# Designing a minibinder for a bacterial peptidase C39 domain-containing protein

A phenylalanine on a β-strand offers its ring to the binder at this site on a bacterial peptidase C39 domain-containing protein. An arginine and a second phenylalanine flank it along the strand, and a helix bearing histidines lies nearby. The binder is a helical miniprotein of 65 residues. Every structure and binding effect described here is a computational prediction, not a measurement.

Target sequence: MPCRLAGLFALFFSLAFQGVATGAPGIWLDVPFVKQERNACGAASISMVMQYWNKDKSLLLSAGADPRVIQQALYSKEAKGIFASSMERYFQEAGFRTFVFQGEWMDLKHHLLLGRPLIVCLKGSRRNDPRHYVVVTGLDWQQDLVLVNDPAQRKLLRLERADFEKSWNAAGQWTLLALPKQDE

Starting binder sequence: MDPRDLLEEAAEYGMPPSYAVQVLERMLAENPDSEEIRRFIERLEAEMAAGGGDPAEIIRRVLAA

The predicted pose of the binder on its target:
């Protein structure tokens, strides 16, 4: 019966894991995935967040969630991508309230538990390494993992917290939260 | 922007007090003589140090004082 006891311990950890859908030691959000085109991680990230908030509506709010439309409207040769201020303005014009801040681990947990994906900027540690936007879609705070939709890679990419935080810190911990406006 | 309006919006959207401090510090840099902004930062930081509970409620308490 020792295998059944070990199975129960593994099941406990698995139930805590699978209990993520019921509020166990992690959370993830079903954010639609958008694969980026060249130099288009910002456009793809904007699109993923807009599609997330529009997911259960009987009508999509706008064609403004199309990543090609976003890229064409916002791409800057100077930025070799999309400036952060342009992302904020695009969301605001689409009816979102935006919050930009230097994030920490507890900010990710706080907002994800409220059903809020976040856009973050990641960078390698070298001075000239390019900046890259991803959408934080979940956490596993028992295993210290961050779940991201990386438009250059895949949906629900699992990153070790330490590796994520290193790349996030290298980009100034830049964090953007876009939320549908509350009724005014 | 009025610092009270910023705090009201942060509370409405459930933003943590650390966010409010970051924005108020930028506003204070632009208006370093503002006793109101400085007092809001001090009260927010005191609540955060005390381990203050629900983030939005912390901001509302600071507004109500």

In the starting model, the binder's first helix meets the target's R97 and F99, the following loop lies by the target's H110 and H111, and the second helix runs past the target's F101 and Q102. Substitutions always refer to the binder. Each variant is built from and compared with the incumbent, the best design up to that point.

## The loop and the end of the first helix

M15Q/P55N is predicted to impair binding severely. In the incumbent, binder M15 nestles among the target's F99, F101, H111 and L177, while binder P55, in the fourth helix, rests against target H110. Glutamine has roughly methionine's reach but brings a polar amide into largely hydrophobic surroundings, and asparagine gives up proline's rigid ring. The variant cannot be placed reliably on the target, so these explanations are inferred from the old contacts. The starting design remains the incumbent.

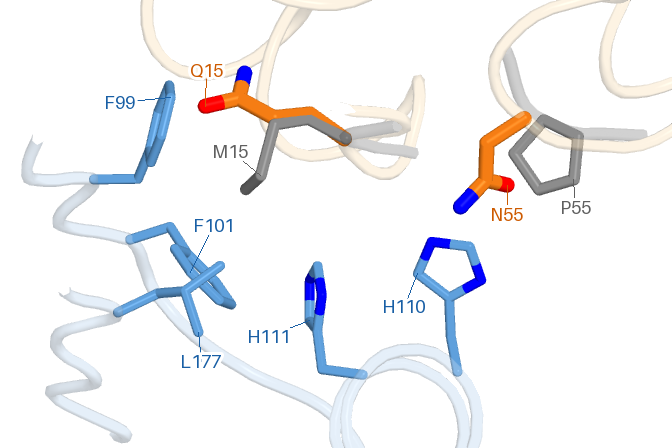
M15Q/P55N is laid onto the incumbent's pose, with old side chains in gray, new ones in orange, and target residues including F99, F101 and H110 in blue. In every panel, a dashed line is a polar contact in that particular model; some don't hold up in repeat predictions, and the text doesn't count them.

For E9R/Y13D/G14A, the predicted effect is strongly negative, and no dependable complex emerges. Binder E9 forms a salt bridge with target R97, which an arginine would replace with like charges. Binder Y13 lies against the target's R97, F99, L179 and Q182 and hydrogen-bonds with R116 and Q182; aspartate is too short to cover that surface. Binder G14 makes a backbone hydrogen bond to target H110, where even a methyl group might disturb the turn. Any of these changes could be responsible.

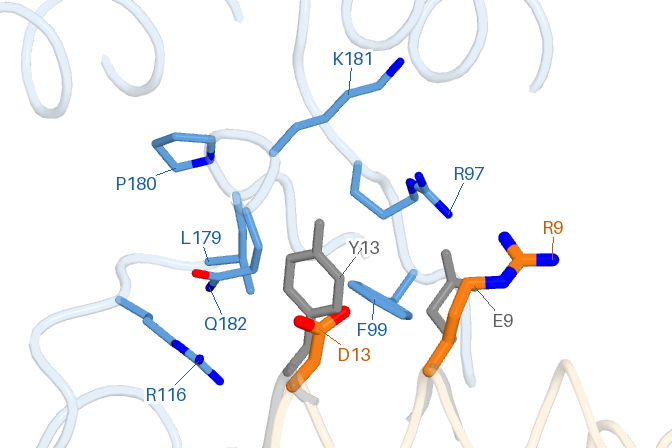
Y13D and E9R are overlaid on the incumbent's pose near target R97, F99 and Q182.

Y13T/G14D also has a large negative predicted effect. Binder E9 is intact here, so keeping that residue is not enough to secure a well-defined pose. Threonine lacks the broad ring that binder Y13 lays across the target, and aspartate restricts a backbone that glycine leaves free to turn beside target H110. Neither substitution is kept.

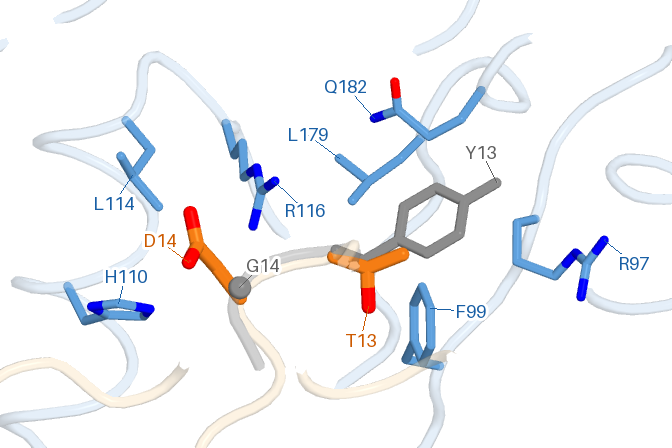
Y13T/G14D is set on the incumbent's pose beside target R97, F99, H110 and L179.

## The aromatic strand and its edges

E9D/G14N/Y19I is predicted to impair binding, plainly though less severely than the preceding variants. Aspartate keeps the charge facing target R97 but has less reach. Asparagine often tolerates the backbone angles that glycine adopts in turns. Isoleucine keeps a hydrophobic group where binder Y19, in the second helix, meets the target's F99 and F101. This relatively conservative chemistry may explain the smaller loss, but the placement is still uncertain and the incumbent stands.

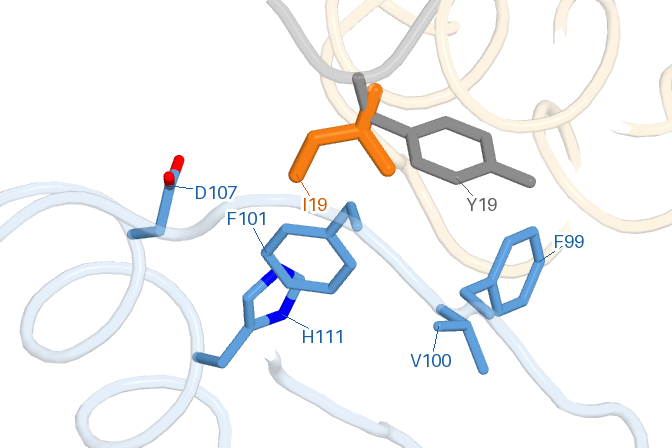
A close-up shows Y19I with target F99, V100 and F101.

With Y19F/Q22H, predicted binding falls sharply. Phenylalanine removes only the hydroxyl from the binder ring that meets target F99 and F101. Binder Q22 lies along target Q102 and hydrogen-bonds to its backbone, a geometry that the stiffer histidine may not reproduce. The old contacts make that bond a reasonable suspect, but the variant has no trustworthy pose in which to check it.

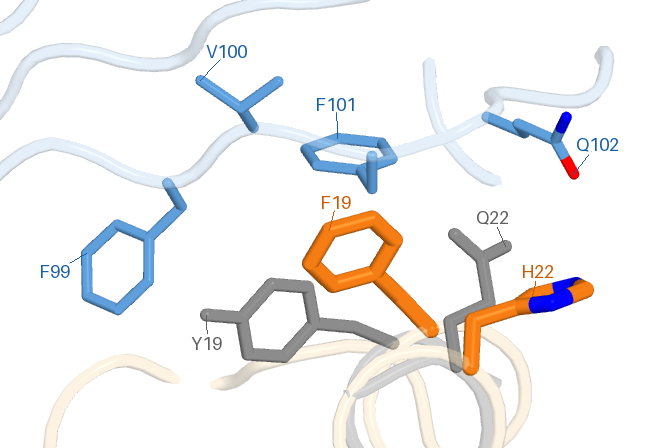
Y19F/Q22H is superimposed on the incumbent's pose along target F99, F101 and Q102.

Y13E/G14W/M15Y is predicted to impair binding greatly, leaving the binder's position unresolved. Glutamate puts a charge where binder Y13 covers the target's F99 and L179. Tryptophan adds the largest side chain at the glycine next to target H110, and tyrosine puts a rigid ring where flexible methionine fits among target F99, F101, H111 and L177. Added aromatic bulk probably helps little if the loop cannot accommodate it.

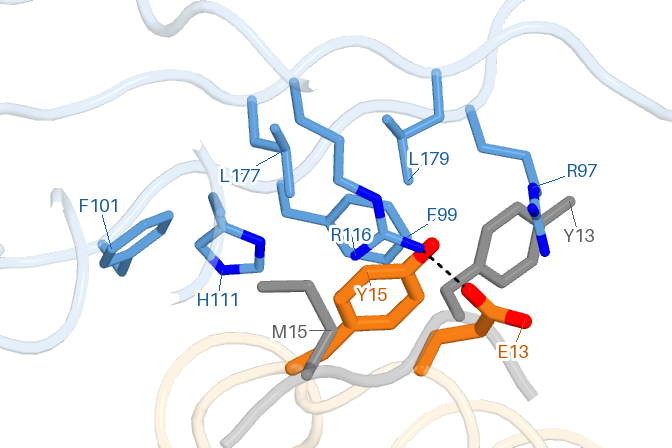
Y13E and M15Y appear with target R97, F99, F101, H111 and L177.

The predicted effect of M15D/P16L/Y19L is strongly negative. Aspartate would bring a charge into the hydrophobic setting of binder M15, probably at a high cost in lost hydration. Binder P16 only grazes the target's D107, H110 and H111, and leucine there adds bulk while freeing the backbone. At position 19, leucine offers target F99 and F101 a smaller nonpolar group. With no reliable model of the complex, the loss cannot be divided among the substitutions.

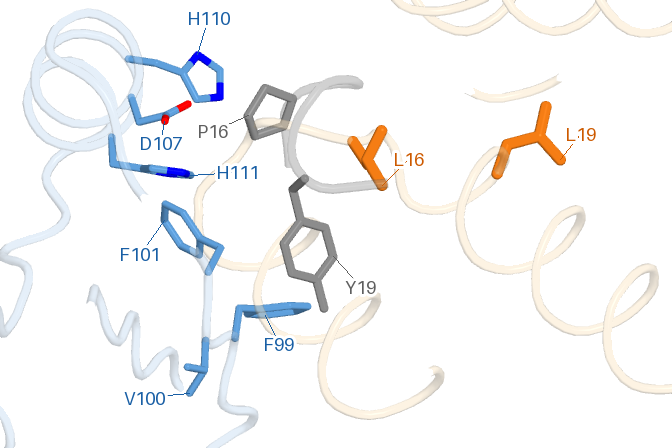
Y19L and P16L are laid onto the incumbent's pose near target F99, F101, D107 and H110.

## The arginine and the target helix

E9Q/P16S/P55T carries a large predicted penalty, and its binding mode is unclear. Glutamine preserves the shape of binder E9 but removes the charge that pairs with target R97. The other substitutions replace binder prolines near target H110 with small hydroxyl-bearing residues. Weaker electrostatics, less nonpolar contact and a looser backbone are all plausible costs.

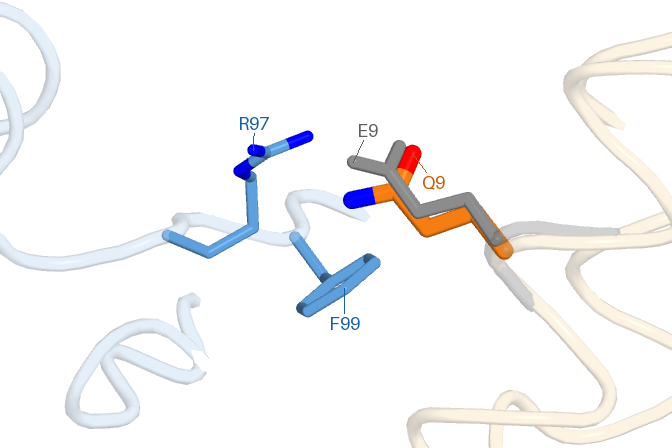
E9Q is shown on the incumbent's pose next to target R97 and F99.

P16V/S18D/Y19G is predicted to impair binding heavily. Glycine removes the whole side chain that binder Y19 presents to target F99 and F101, and it tends to destabilize helices. Binder S18 just brushes target D107, so aspartate would bring negative charges close together. Valine puts a β-branched residue in the loop by the target helix. The variant finds no convincing placement and is dropped.

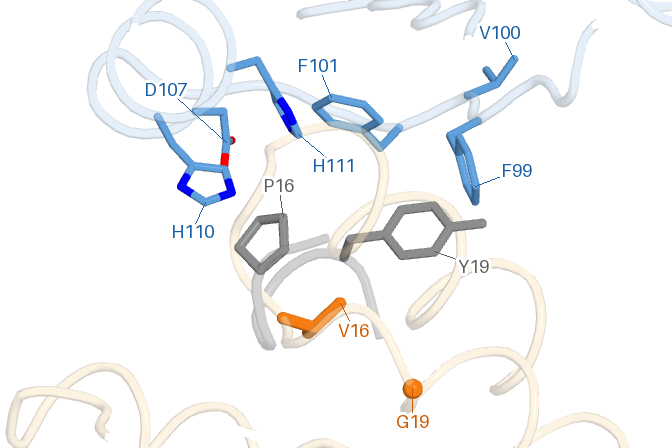
Y19G and P16V are overlaid on the incumbent's pose by target F99, F101, D107 and H111.

## The faces of the binder's helices

Y19L/V62A has a strongly negative predicted effect and yields no dependable pose. Leucine shrinks the binder side chain facing target F99 and F101. Binder V62, in the fourth helix, has no consistent contact with the target, so any harm from alanine would probably come through the binder's own fold. The interface contacts alone do not settle the cause.

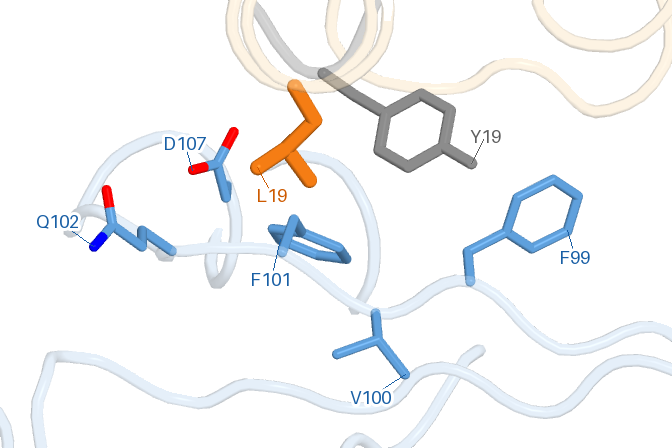
Y19L is placed on the incumbent's pose opposite target F99 and F101.

For Y13N/Y19W/R26Y, predicted binding is again much weaker. Asparagine can form hydrogen bonds but cannot span the target surface from R97 to L179 as binder Y13 does. Tryptophan enlarges the ring facing target F99 and F101, and tyrosine replaces binder R26, which makes only glancing contact with target V100. The new rings evidently do not compensate, and where this variant would sit is uncertain.

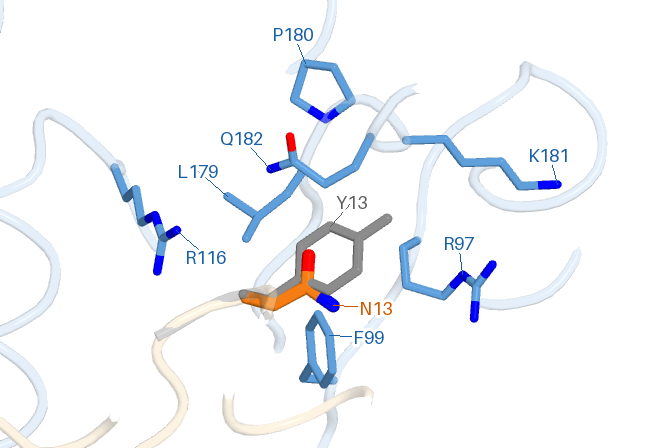
Y13N is superimposed on the incumbent's pose among target R97, F99, L179 and Q182.

E9L/E12Q is predicted to impair binding by a wide margin. Both substitutions remove a negative charge from the binder's first helix. Leucine might still lie against target R97 but cannot form a salt bridge, whereas glutamine could plausibly keep the contact between binder E12 and target Q182. The lost charge pair is the likelier cause, although the complex is too poorly defined to confirm it. The starting design is still the incumbent.

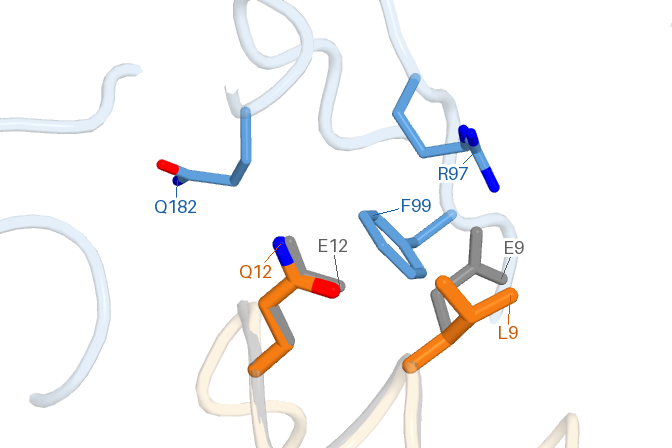
E9L/E12Q is set on the incumbent's pose beside target R97, F99 and Q182.

## The rim of the hydrophobic patch

A10L/P16L is predicted to improve binding greatly. Binder A10 has no lasting contact with the target, but leucine in its place reaches target F99. In the loop, the light touch of proline gives way to a leucine seated against the target's M106, D107 and H110. Binder M15 loses contact with target F101, and binder Q22 no longer lies against the target's Q102, though its hydrogen bond remains.

The added nonpolar contact on both strand and helix probably outweighs these losses, but neither leucine can be credited alone. P16L also appears in M15D/P16L/Y19L, which suggests that its companions there cause that loss or mask its benefit. This variant becomes the incumbent.

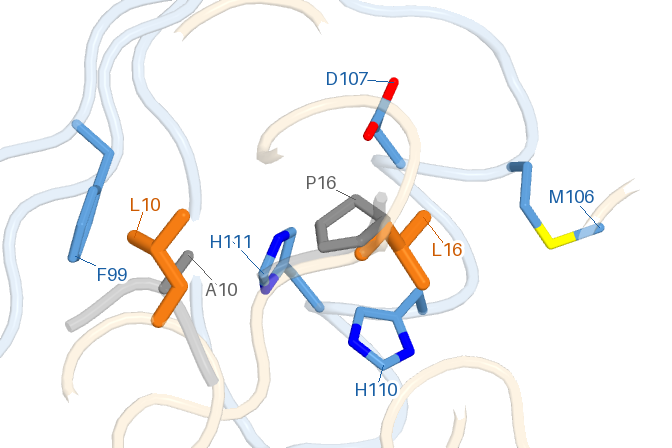
A10L/P16L is shown with target F99, M106, D107 and H110.

The predicted effect of L6M/Y19L/N31D is positive. Binder L19 keeps the contacts that tyrosine makes with target F99 and F101. Binder M6 just reaches target R97, which leucine does not steadily touch, and loop position 31 stays clear of the target. Elsewhere, binder Q22 settles back against target Q102 and binder R26 gains a hydrogen bond to the backbone of target V100, while binder L16 loses contact with target D107.

A smaller residue at position 19 may let the second helix sit closer to the strand. Since Y19L also occurs in variants with large predicted losses, its value may depend on the new leucines, or those losses may come from its companions. All three substitutions are carried forward into the new incumbent.

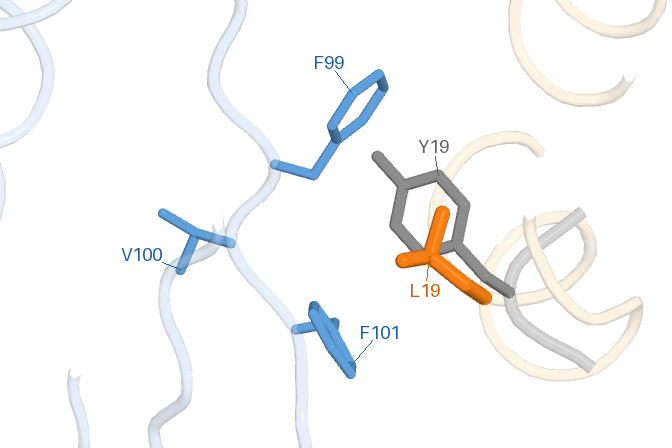
A close-up shows Y19L beside target F99, V100 and F101.

E9Q/L10Y/R26H is predicted to impair binding severely, and the pose becomes unreliable. Glutamine removes the charge paired with target R97. Tyrosine may be too bulky where binder L10 meets target F99, and histidine probably lacks the reach that lets binder R26 bond to the backbone of target V100. The incumbent is retained.

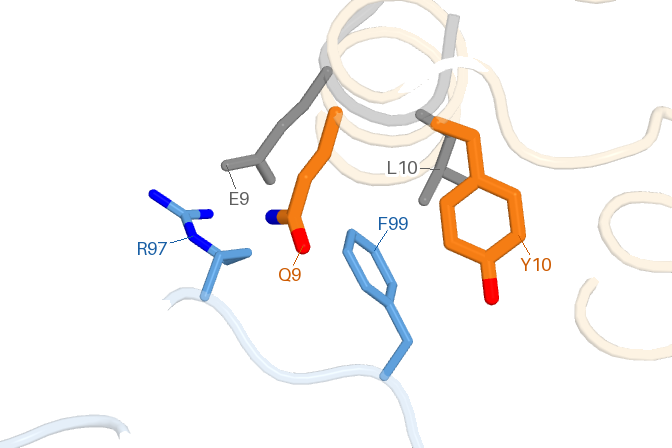
E9Q and L10Y appear next to target R97 and F99.

With Y13Q/L16V, the predicted effect is large and negative, with no well-supported pose. Glutamine lacks the ring that binder Y13 spreads over target R97, F99 and L179. Valine is shorter than binder L16 and may fall short of target M106 and H110. Neither substitution is kept.

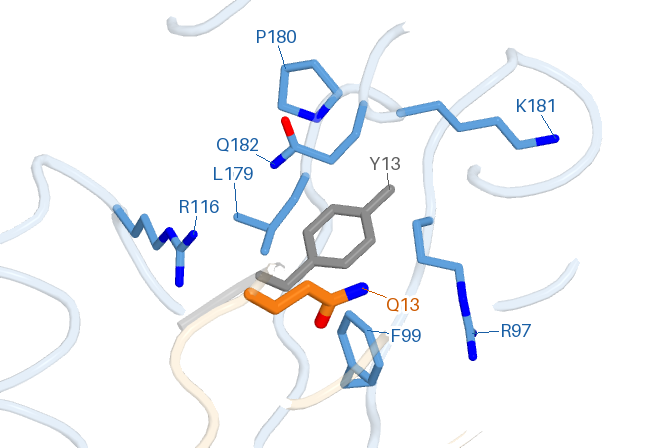
Y13Q is laid onto the incumbent's pose among target R97, F99, L179 and Q182.

## The resulting interface

The best design overall is the incumbent formed by L6M/Y19L/N31D on top of A10L/P16L. It is predicted to bind far better than the starting design, and its interface is modelled with confidence.

Final binder sequence: MDPRDMLEELAEYGMLPSLAVQVLERMLAEDPDSEEIRRFIERLEAEMAAGGGDPAEIIRRVLAA

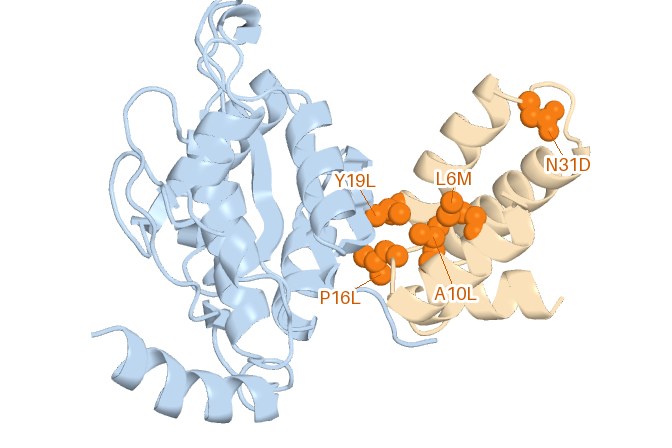
The whole final complex shows the target in pale blue and the binder in pale orange, with side chains that differ from the start as orange spheres.

## What the target wants

Every variant combines substitutions, so these preferences are inferred from patterns. The predictions favor hydrophobic coverage of target F99 by binder L10, Y13, M15 and L19. Position 13 suits a tyrosine, which also covers target R97 and L179 and hydrogen-bonds with R116 and Q182. Position 15 suits a flexible nonpolar chain that extends to target H111 and L177. Leucine serves at positions 10 and 19, the latter also meeting target F101, and at position 16, against target M106 and H110.

Around this patch, the predictions favor glutamate at binder position 9 for target R97, glycine at 14 for the backbone bond to target H110, and long hydrogen-bond donors, Q22 and R26, for the backbone of target Q102 and V100. They argue against neutralizing or reversing the charge at position 9, putting a smaller polar residue at 13, adding a side chain at 14, or introducing polarity or charge at 15. Larger aromatic residues appear only in variants predicted to bind worse, so moderate aliphatic side chains are the better-supported way to extend the patch.